A phenylalanine on one strand of the target, a bacterial DUF6398 domain-containing protein, is the landmark of this site: several side chains from the binder's first helix gather around its ring. The binder is a 76-residue minibinder whose third helix reaches across neighbouring helices and loops of the target.

Target sequence: MNEKEEKQERAEDISNLINEFCNRYLNDDLQGYAMKLLERLTRKRTYSITSGRIEIWASAIIWVIARLNFLFDSQNSNNISTDTICDFFDTKKSTVGNRATDIEKACKIRMGEEGLCNSEISDSLSFVQLPNGIVLTKRMAKEAGLL

Starting binder: MDDFFDKRGALERMKESFRYMMKNPDDLASLFRGSDDDDDGGDDDDTDEILDRLYREALKAFRYYQRYERTRRANR

Predicted complex (target, then binder):
Amino acid sequence: MNEKEEKQERAEDISNLINEFCNRYLNDDLQGYAMKLLERLTRKRTYSITSGRIEIWASAIIWVIARLNFLFDSQNSNNISTDTICDFFDTKKSTVGNRATDIEKACKIRMGEEGLCNSEISDSLSFVQLPNGIVLTKRMAKEAGLL
Amino acid sequence: MDDFFDKRGALERMKESFRYMMKNPDDLASLFRGSDDDDDGGDDDDTDEILDRLYREALKAFRYYQRYERTRRANR
């Protein structure tokens, strides 16, 4: 089996685990964000998903998505905890948290990352500079008709 | 017009932009309206309404930033 096929089989196994979690605890939109992050990871040349437990990868991907979408906030309608994630996959919080940080670094994920959180969050944390030097969030610019 | 500089720096520049707009309300009215027609004396009220909306959006951005940073610190 070549390296491309190995990565693809690995990604499918991780995807199935993510789907199981999202079907139980989350929703289709959040599942979509998790799948998009998995797709980005699969494309990385210098950061490989072909080693380590697939449960740690699934846990860490969900953890990154949960952080980006504020799912650890008790007021969120899709509130979960790090215990929820780690208990489901039989993983350790310290291991998963470290892997989540590594994923964020490898994929250059920033708060408000477009495509991995809803547009309300990303537009409030994306910025534009107008020709006169004024800096606005993307949300402010859209409301003003400048975008 | 998208800017990929760090989010803390972007927030500080937005704060400076807000301070400038508070001191220069005529620039704000021109930016959002594009008209220099005289209203019946309600220009200050319109500017205050725009500044209030911008203030609320600025607070939202800072709250998202603070929430995200708290979560990251909790993992250390």

All structures and outcomes here are computed, not measured, and each score reflects a predicted interface. Swaps are always in the binder, and each round starts from the running best.

Round 1 changes leucine 31 to isoleucine and leucine 54 to valine, and scores far below the starting design. Leu31, in helix 2, rests on target Leu130, and Leu54, in helix 3, on target Met140. Both replacements only graze these partners. Side chains that branch next to the backbone may fit less well here, though either swap could be responsible. Neither is kept.

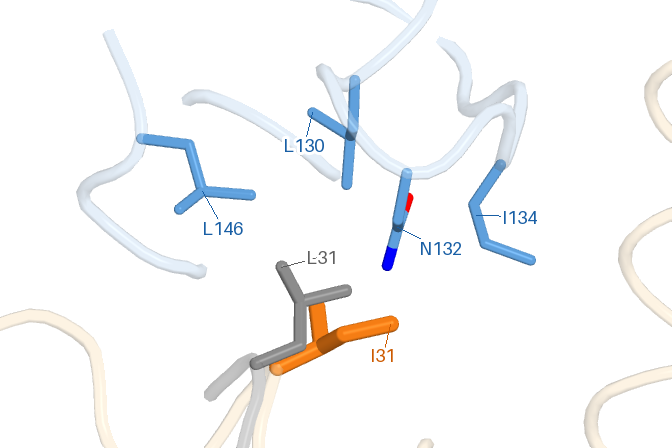
Leucine 31 to isoleucine, with the old side chain gray, the new one orange, and target Leu130, Asn132, Ile134 and Leu146 blue. These views use one predicted model apiece and draw its polar contacts as dashes; the description keeps to bonds found in a majority of the models.

Round 2, leucine 11 to methionine with arginine 67 to leucine, scores above the start and becomes the running best. Met11 keeps helix 1 against the target's landmark, Phe127. In helix 3, Leu67 still meets target Phe70 and adds Asp73, and a nonpolar chain plausibly suits that ring. Binder Asp2 also gains a salt bridge to target Arg110, so the cause remains open.

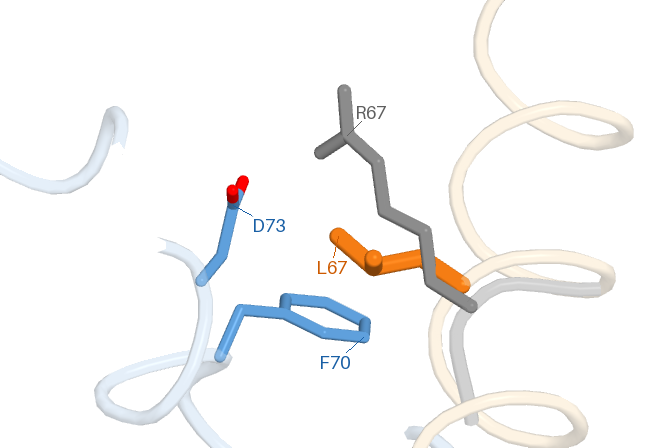
Arginine 67 to leucine, beside target Phe70 and Asp73.

Round 3 combines leucine 31 to isoleucine, phenylalanine 32 to tryptophan and leucine 54 to phenylalanine, scoring far below the running best. The larger rings add contacts, Trp32 with target Met140 and Phe54 with target Leu136. But Ile31 again loosens from target Leu130, and binder Phe4 loses a backbone hydrogen bond to target Arg110. The extra bulk may shift how the binder sits.

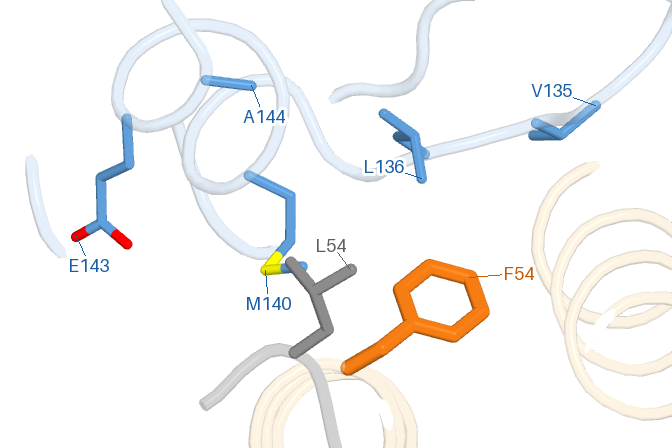
Leucine 54 to phenylalanine, near target Leu136, Met140 and Ala144.

Round 4 takes aspartate 3 to methionine, phenylalanine 4 to isoleucine and phenylalanine 32 to isoleucine. It scores above the running best, and all three swaps carry forward. The binder's opening loop rearranges: Ile4 takes over from position 3 the backbone hydrogen bond to target Phe127, Met3 lies against target Lys138, and Met1 settles on target Val128, Leu130 and Leu147. This nonpolar packing may outweigh the loss of Asp2's salt bridge and Ile32's fainter contact with target Ala144.

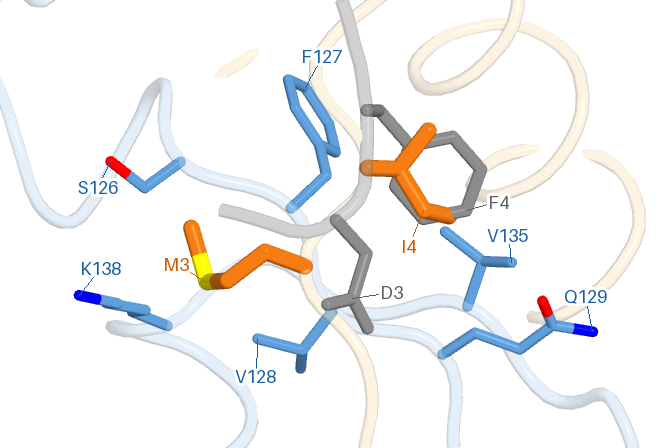
Phenylalanine 4 to isoleucine and aspartate 3 to methionine, with target Phe127, Gln129, Val135 and Lys138.

In round 5, lysine 7 to leucine and tyrosine 64 to phenylalanine score below the running best. Lys7, in helix 1, hydrogen-bonds to the backbone of target Leu125 and touches Arg110 and Met111; leucine gives these up. Phe64, in helix 3, keeps the tyrosine's contacts with target Phe70, Ile121, Ser124 and Leu125. Suspicion therefore leans toward position 7, without proof.

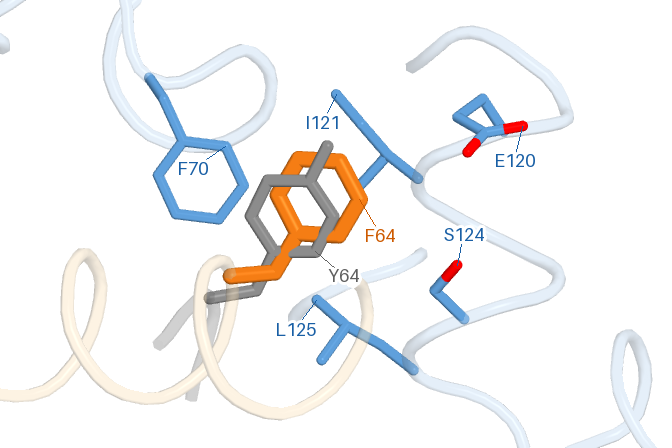
Tyrosine 64 to phenylalanine, among target Phe70, Glu120, Ile121, Ser124 and Leu125.

Round 6 changes aspartate 37 to glycine and tyrosine 55 to glycine, and scores about level with the running best, which stands. Neither the loop position 37 nor position 55 in helix 3 has a lasting contact with the target, before or after. Glycine generally destabilizes helices, a cost that an interface comparison may miss.

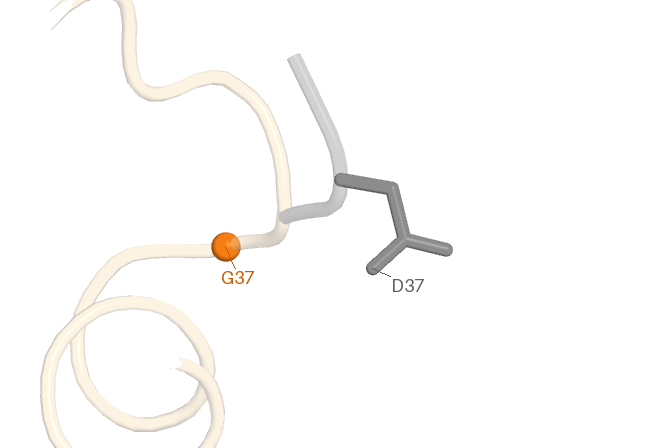
Aspartate 37 to glycine, with the old binder laid onto the new pose and no target residue near enough to draw.

Round 7 pairs alanine 10 to lysine with glutamate 57 to alanine, and the pair scores below the running best. Position 10 stays on target Phe127. In helix 3, Ala57 removes a like-charge pairing with target Glu143, but trades contact with that residue and Arg139 for Met140. Binder Met1 also leaves its nonpolar patch, which may contribute.

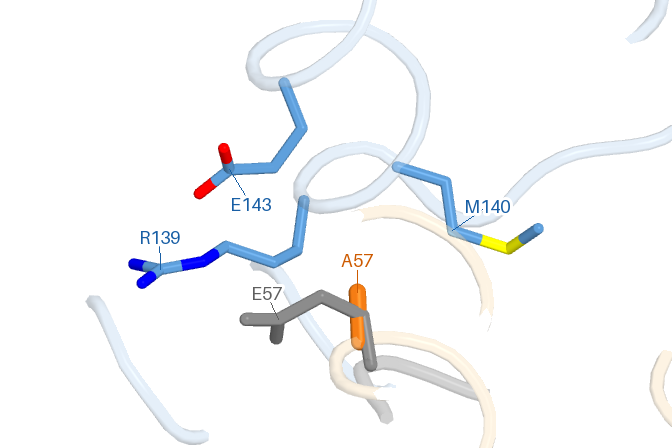
Glutamate 57 to alanine, near target Arg139, Met140 and Glu143.

Round 8 repeats alanine 10 to lysine, now with tyrosine 64 to leucine, and also scores below the running best. Leu64 holds target Phe70 and Leu125 but no longer reaches Ile121 or Ser124. Binder Met1 loses its patch in both Lys10 designs, hinting that a long, charged chain there disturbs the opening loop.

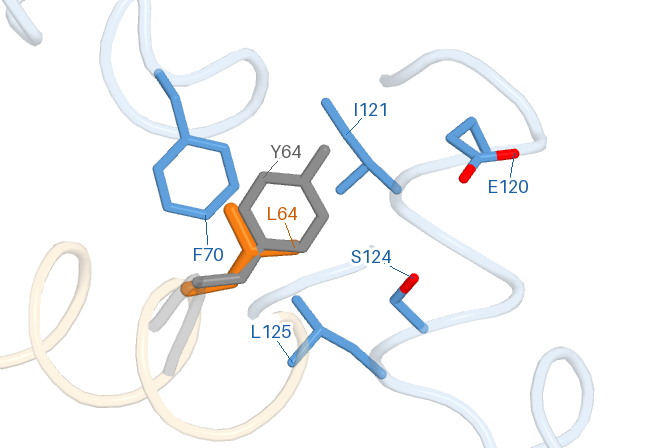
Tyrosine 64 to leucine, with target Phe70, Ile121, Ser124 and Leu125.

Round 9 brings arginine 13 to alanine, aspartate 43 to serine and glutamate 57 to alanine. The result scores below the running best. Ala13, in helix 1, still touches target Val135 but cannot make arginine's hydrogen bond to target Gln129. Ala57 again leaves target Arg139 and Glu143, while position 43 stays off the interface. The loss of either long side chain could explain the drop.

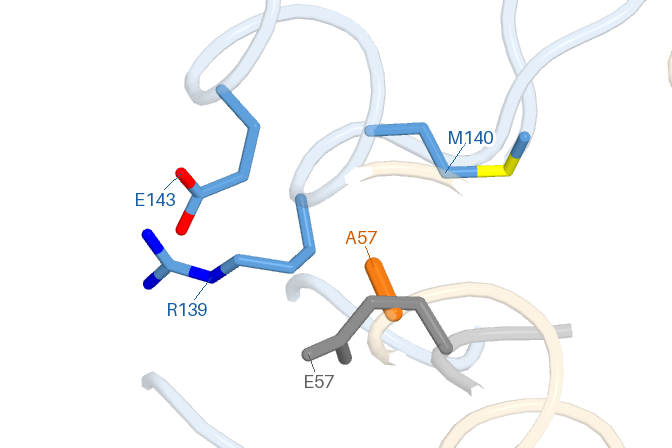
Glutamate 57 to alanine, beside target Arg139, Met140 and Glu143.

With arginine 13 to glutamine, tyrosine 64 to threonine and arginine 76 to serine, round 10 scores far below the running best. Gln13 also misses the bond to target Gln129, and Thr64 loses target Ile121 and Ser124. Position 76, at the tail, has no stable partner. Threonine is small and a poor helix former, so it probably stands in badly for the ring.

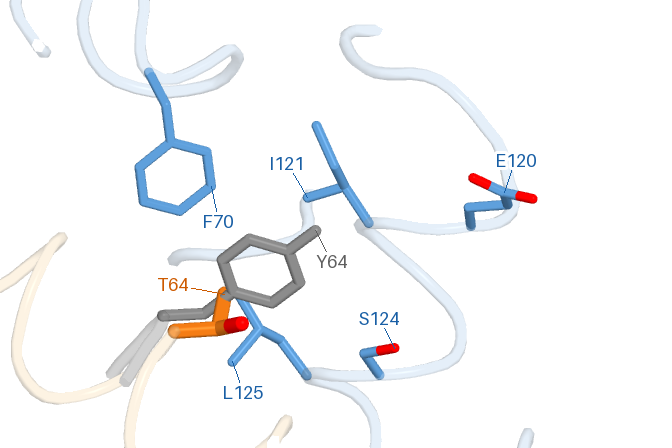
Tyrosine 64 to threonine, near target Phe70, Ile121, Ser124 and Leu125.

Round 11, phenylalanine 5 to serine with leucine 54 to isoleucine, scores roughly even with the running best and is not kept. Ser5 replaces packing against target Arg110 with a backbone hydrogen bond. Ile54 keeps target Met140 and adds Glu143 and Ala144. Branching near the backbone thus seems tolerable at 54, and the earlier valine may simply be too short.

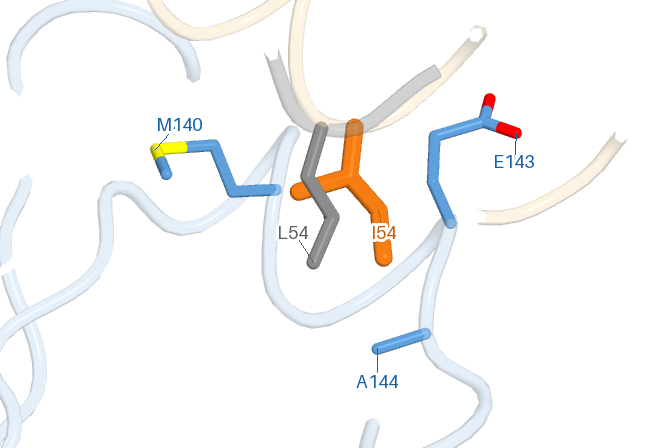
Leucine 54 to isoleucine, with target Met140, Glu143 and Ala144.

Round 12 changes methionine 1 to leucine and tyrosine 68 to leucine, scoring below the running best. Leu1 retains target Leu130 and Leu147 but loses Val128. In helix 3, the new leucine gains a backbone hydrogen bond to target Arg67 but loses contact with the target's own Leu68. Both swaps supply nonpolar chains, so shape and reach are the likelier issue.

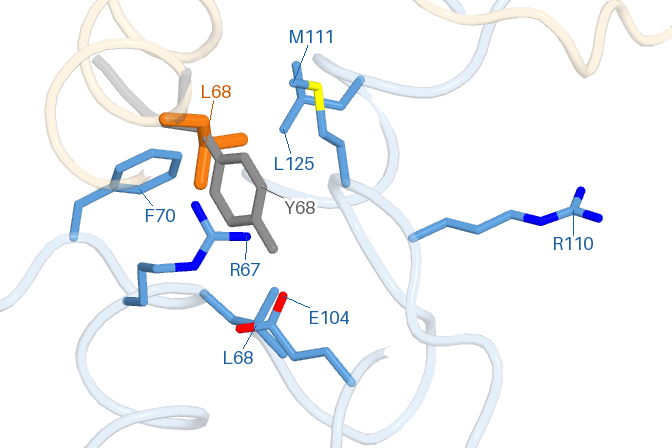
Tyrosine 68 to leucine, among target Arg67, Leu68, Phe70 and Met111.

In round 13, methionine 1 to phenylalanine, lysine 7 to tryptophan and arginine 76 to isoleucine together score below the running best. Phe1 adds target Pro131 and Leu146, Trp7 keeps the bond to target Leu125 while leaving Arg110, and Ile76 remains unengaged. Binder Met14 slips from target Leu136, but the contacts give no clear explanation.

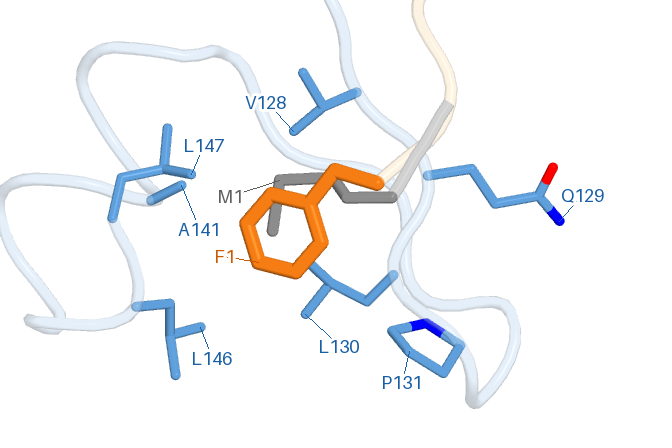
Methionine 1 to phenylalanine, near target Val128, Leu130, Pro131, Leu146 and Leu147.

Round 14 takes methionine 3 to phenylalanine and alanine 61 to leucine, and scores below the running best. Phe3 adds target Val128. In helix 3, Ala61 only brushes the target, whereas Leu61 reaches its Phe127. Meanwhile binder Lys7 loses target Met111 and binder Met14 loses target Leu136, suggesting crowding around a ring that is already well covered.

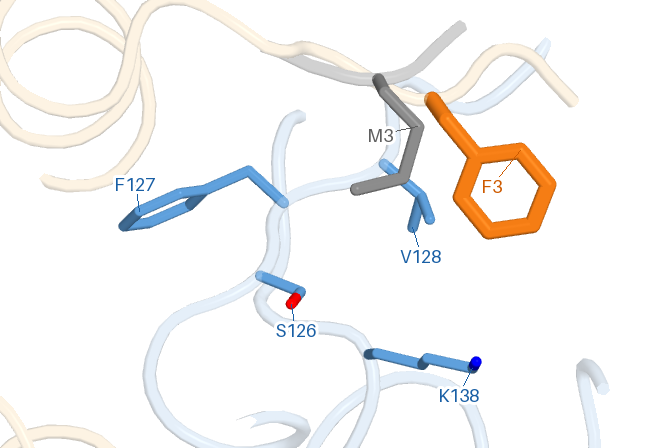
Methionine 3 to phenylalanine, with target Ser126, Phe127, Val128 and Lys138.

Round 15 combines phenylalanine 18 to leucine, leucine 31 to valine and arginine 63 to lysine. It scores on a par with the running best, which is unchanged. Positions 18 and 63 give up only glancing contacts. Val31 loses target Leu130 and only skims Leu146, so loosened packing at 31 seems insufficient to explain rounds 1 and 3.

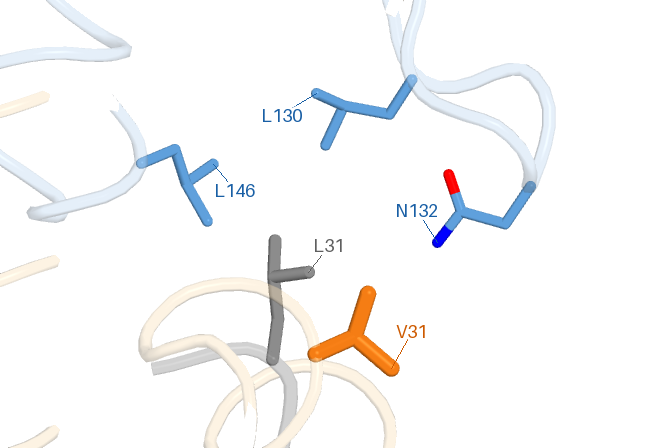
Leucine 31 to valine, beside target Leu130, Asn132 and Leu146.

Round 16, tyrosine 68 to valine with asparagine 75 to tryptophan, scores below the running best. In the tail, Trp75 settles against target Trp63 and Arg67. Val68, however, gives up target Arg67 and Leu68 while gaining Leu125, and binder Tyr65 and Glu69 come off target Met111. The new tail contact apparently does not offset these losses.

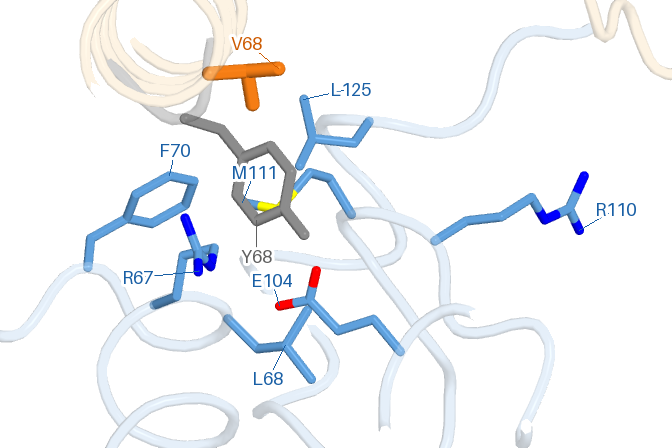
Tyrosine 68 to valine, near target Arg67, Leu68, Phe70, Met111 and Leu125.

The overall best is the round 4 design, which scores above the start and has a confidently predicted interface. Its new residues are Met3, Ile4, Met11, Ile32 and Leu67.

Final binder: MDMIFDKRGAMERMKESFRYMMKNPDDLASLIRGSDDDDDGGDDDDTDEILDRLYREALKAFRYYQLYERTRRANR

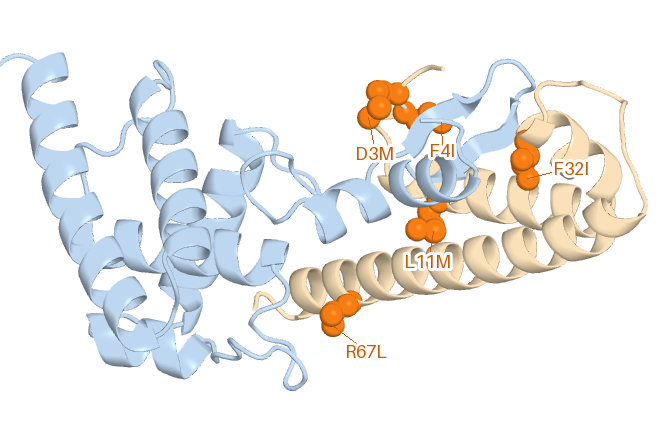
The whole final complex, with the target pale blue, the binder pale orange and the side chains that differ from the start as orange spheres.

Because every round bundles swaps, preferences at single positions are inferences. The predictions favor a nonpolar opening loop, with binder Met1 on target Val128, Leu130 and Leu147, and binder Ile4 paired with the backbone of target Phe127. In helix 1 they favor a small Ala10 and flexible Met11 and Met14 around that ring, with Lys7 and Arg13 supplying hydrogen bonds. In helix 3 they favor leucine or isoleucine at 54 against target Met140, glutamate at 57, and Tyr64, Leu67 and Tyr68 around target Phe70. They disfavor designs that shrink those tyrosines, shorten Arg13 or Glu57, replace Lys7 with a hydrophobic residue, or add bulk at positions 1, 3, 10, 54 or 61.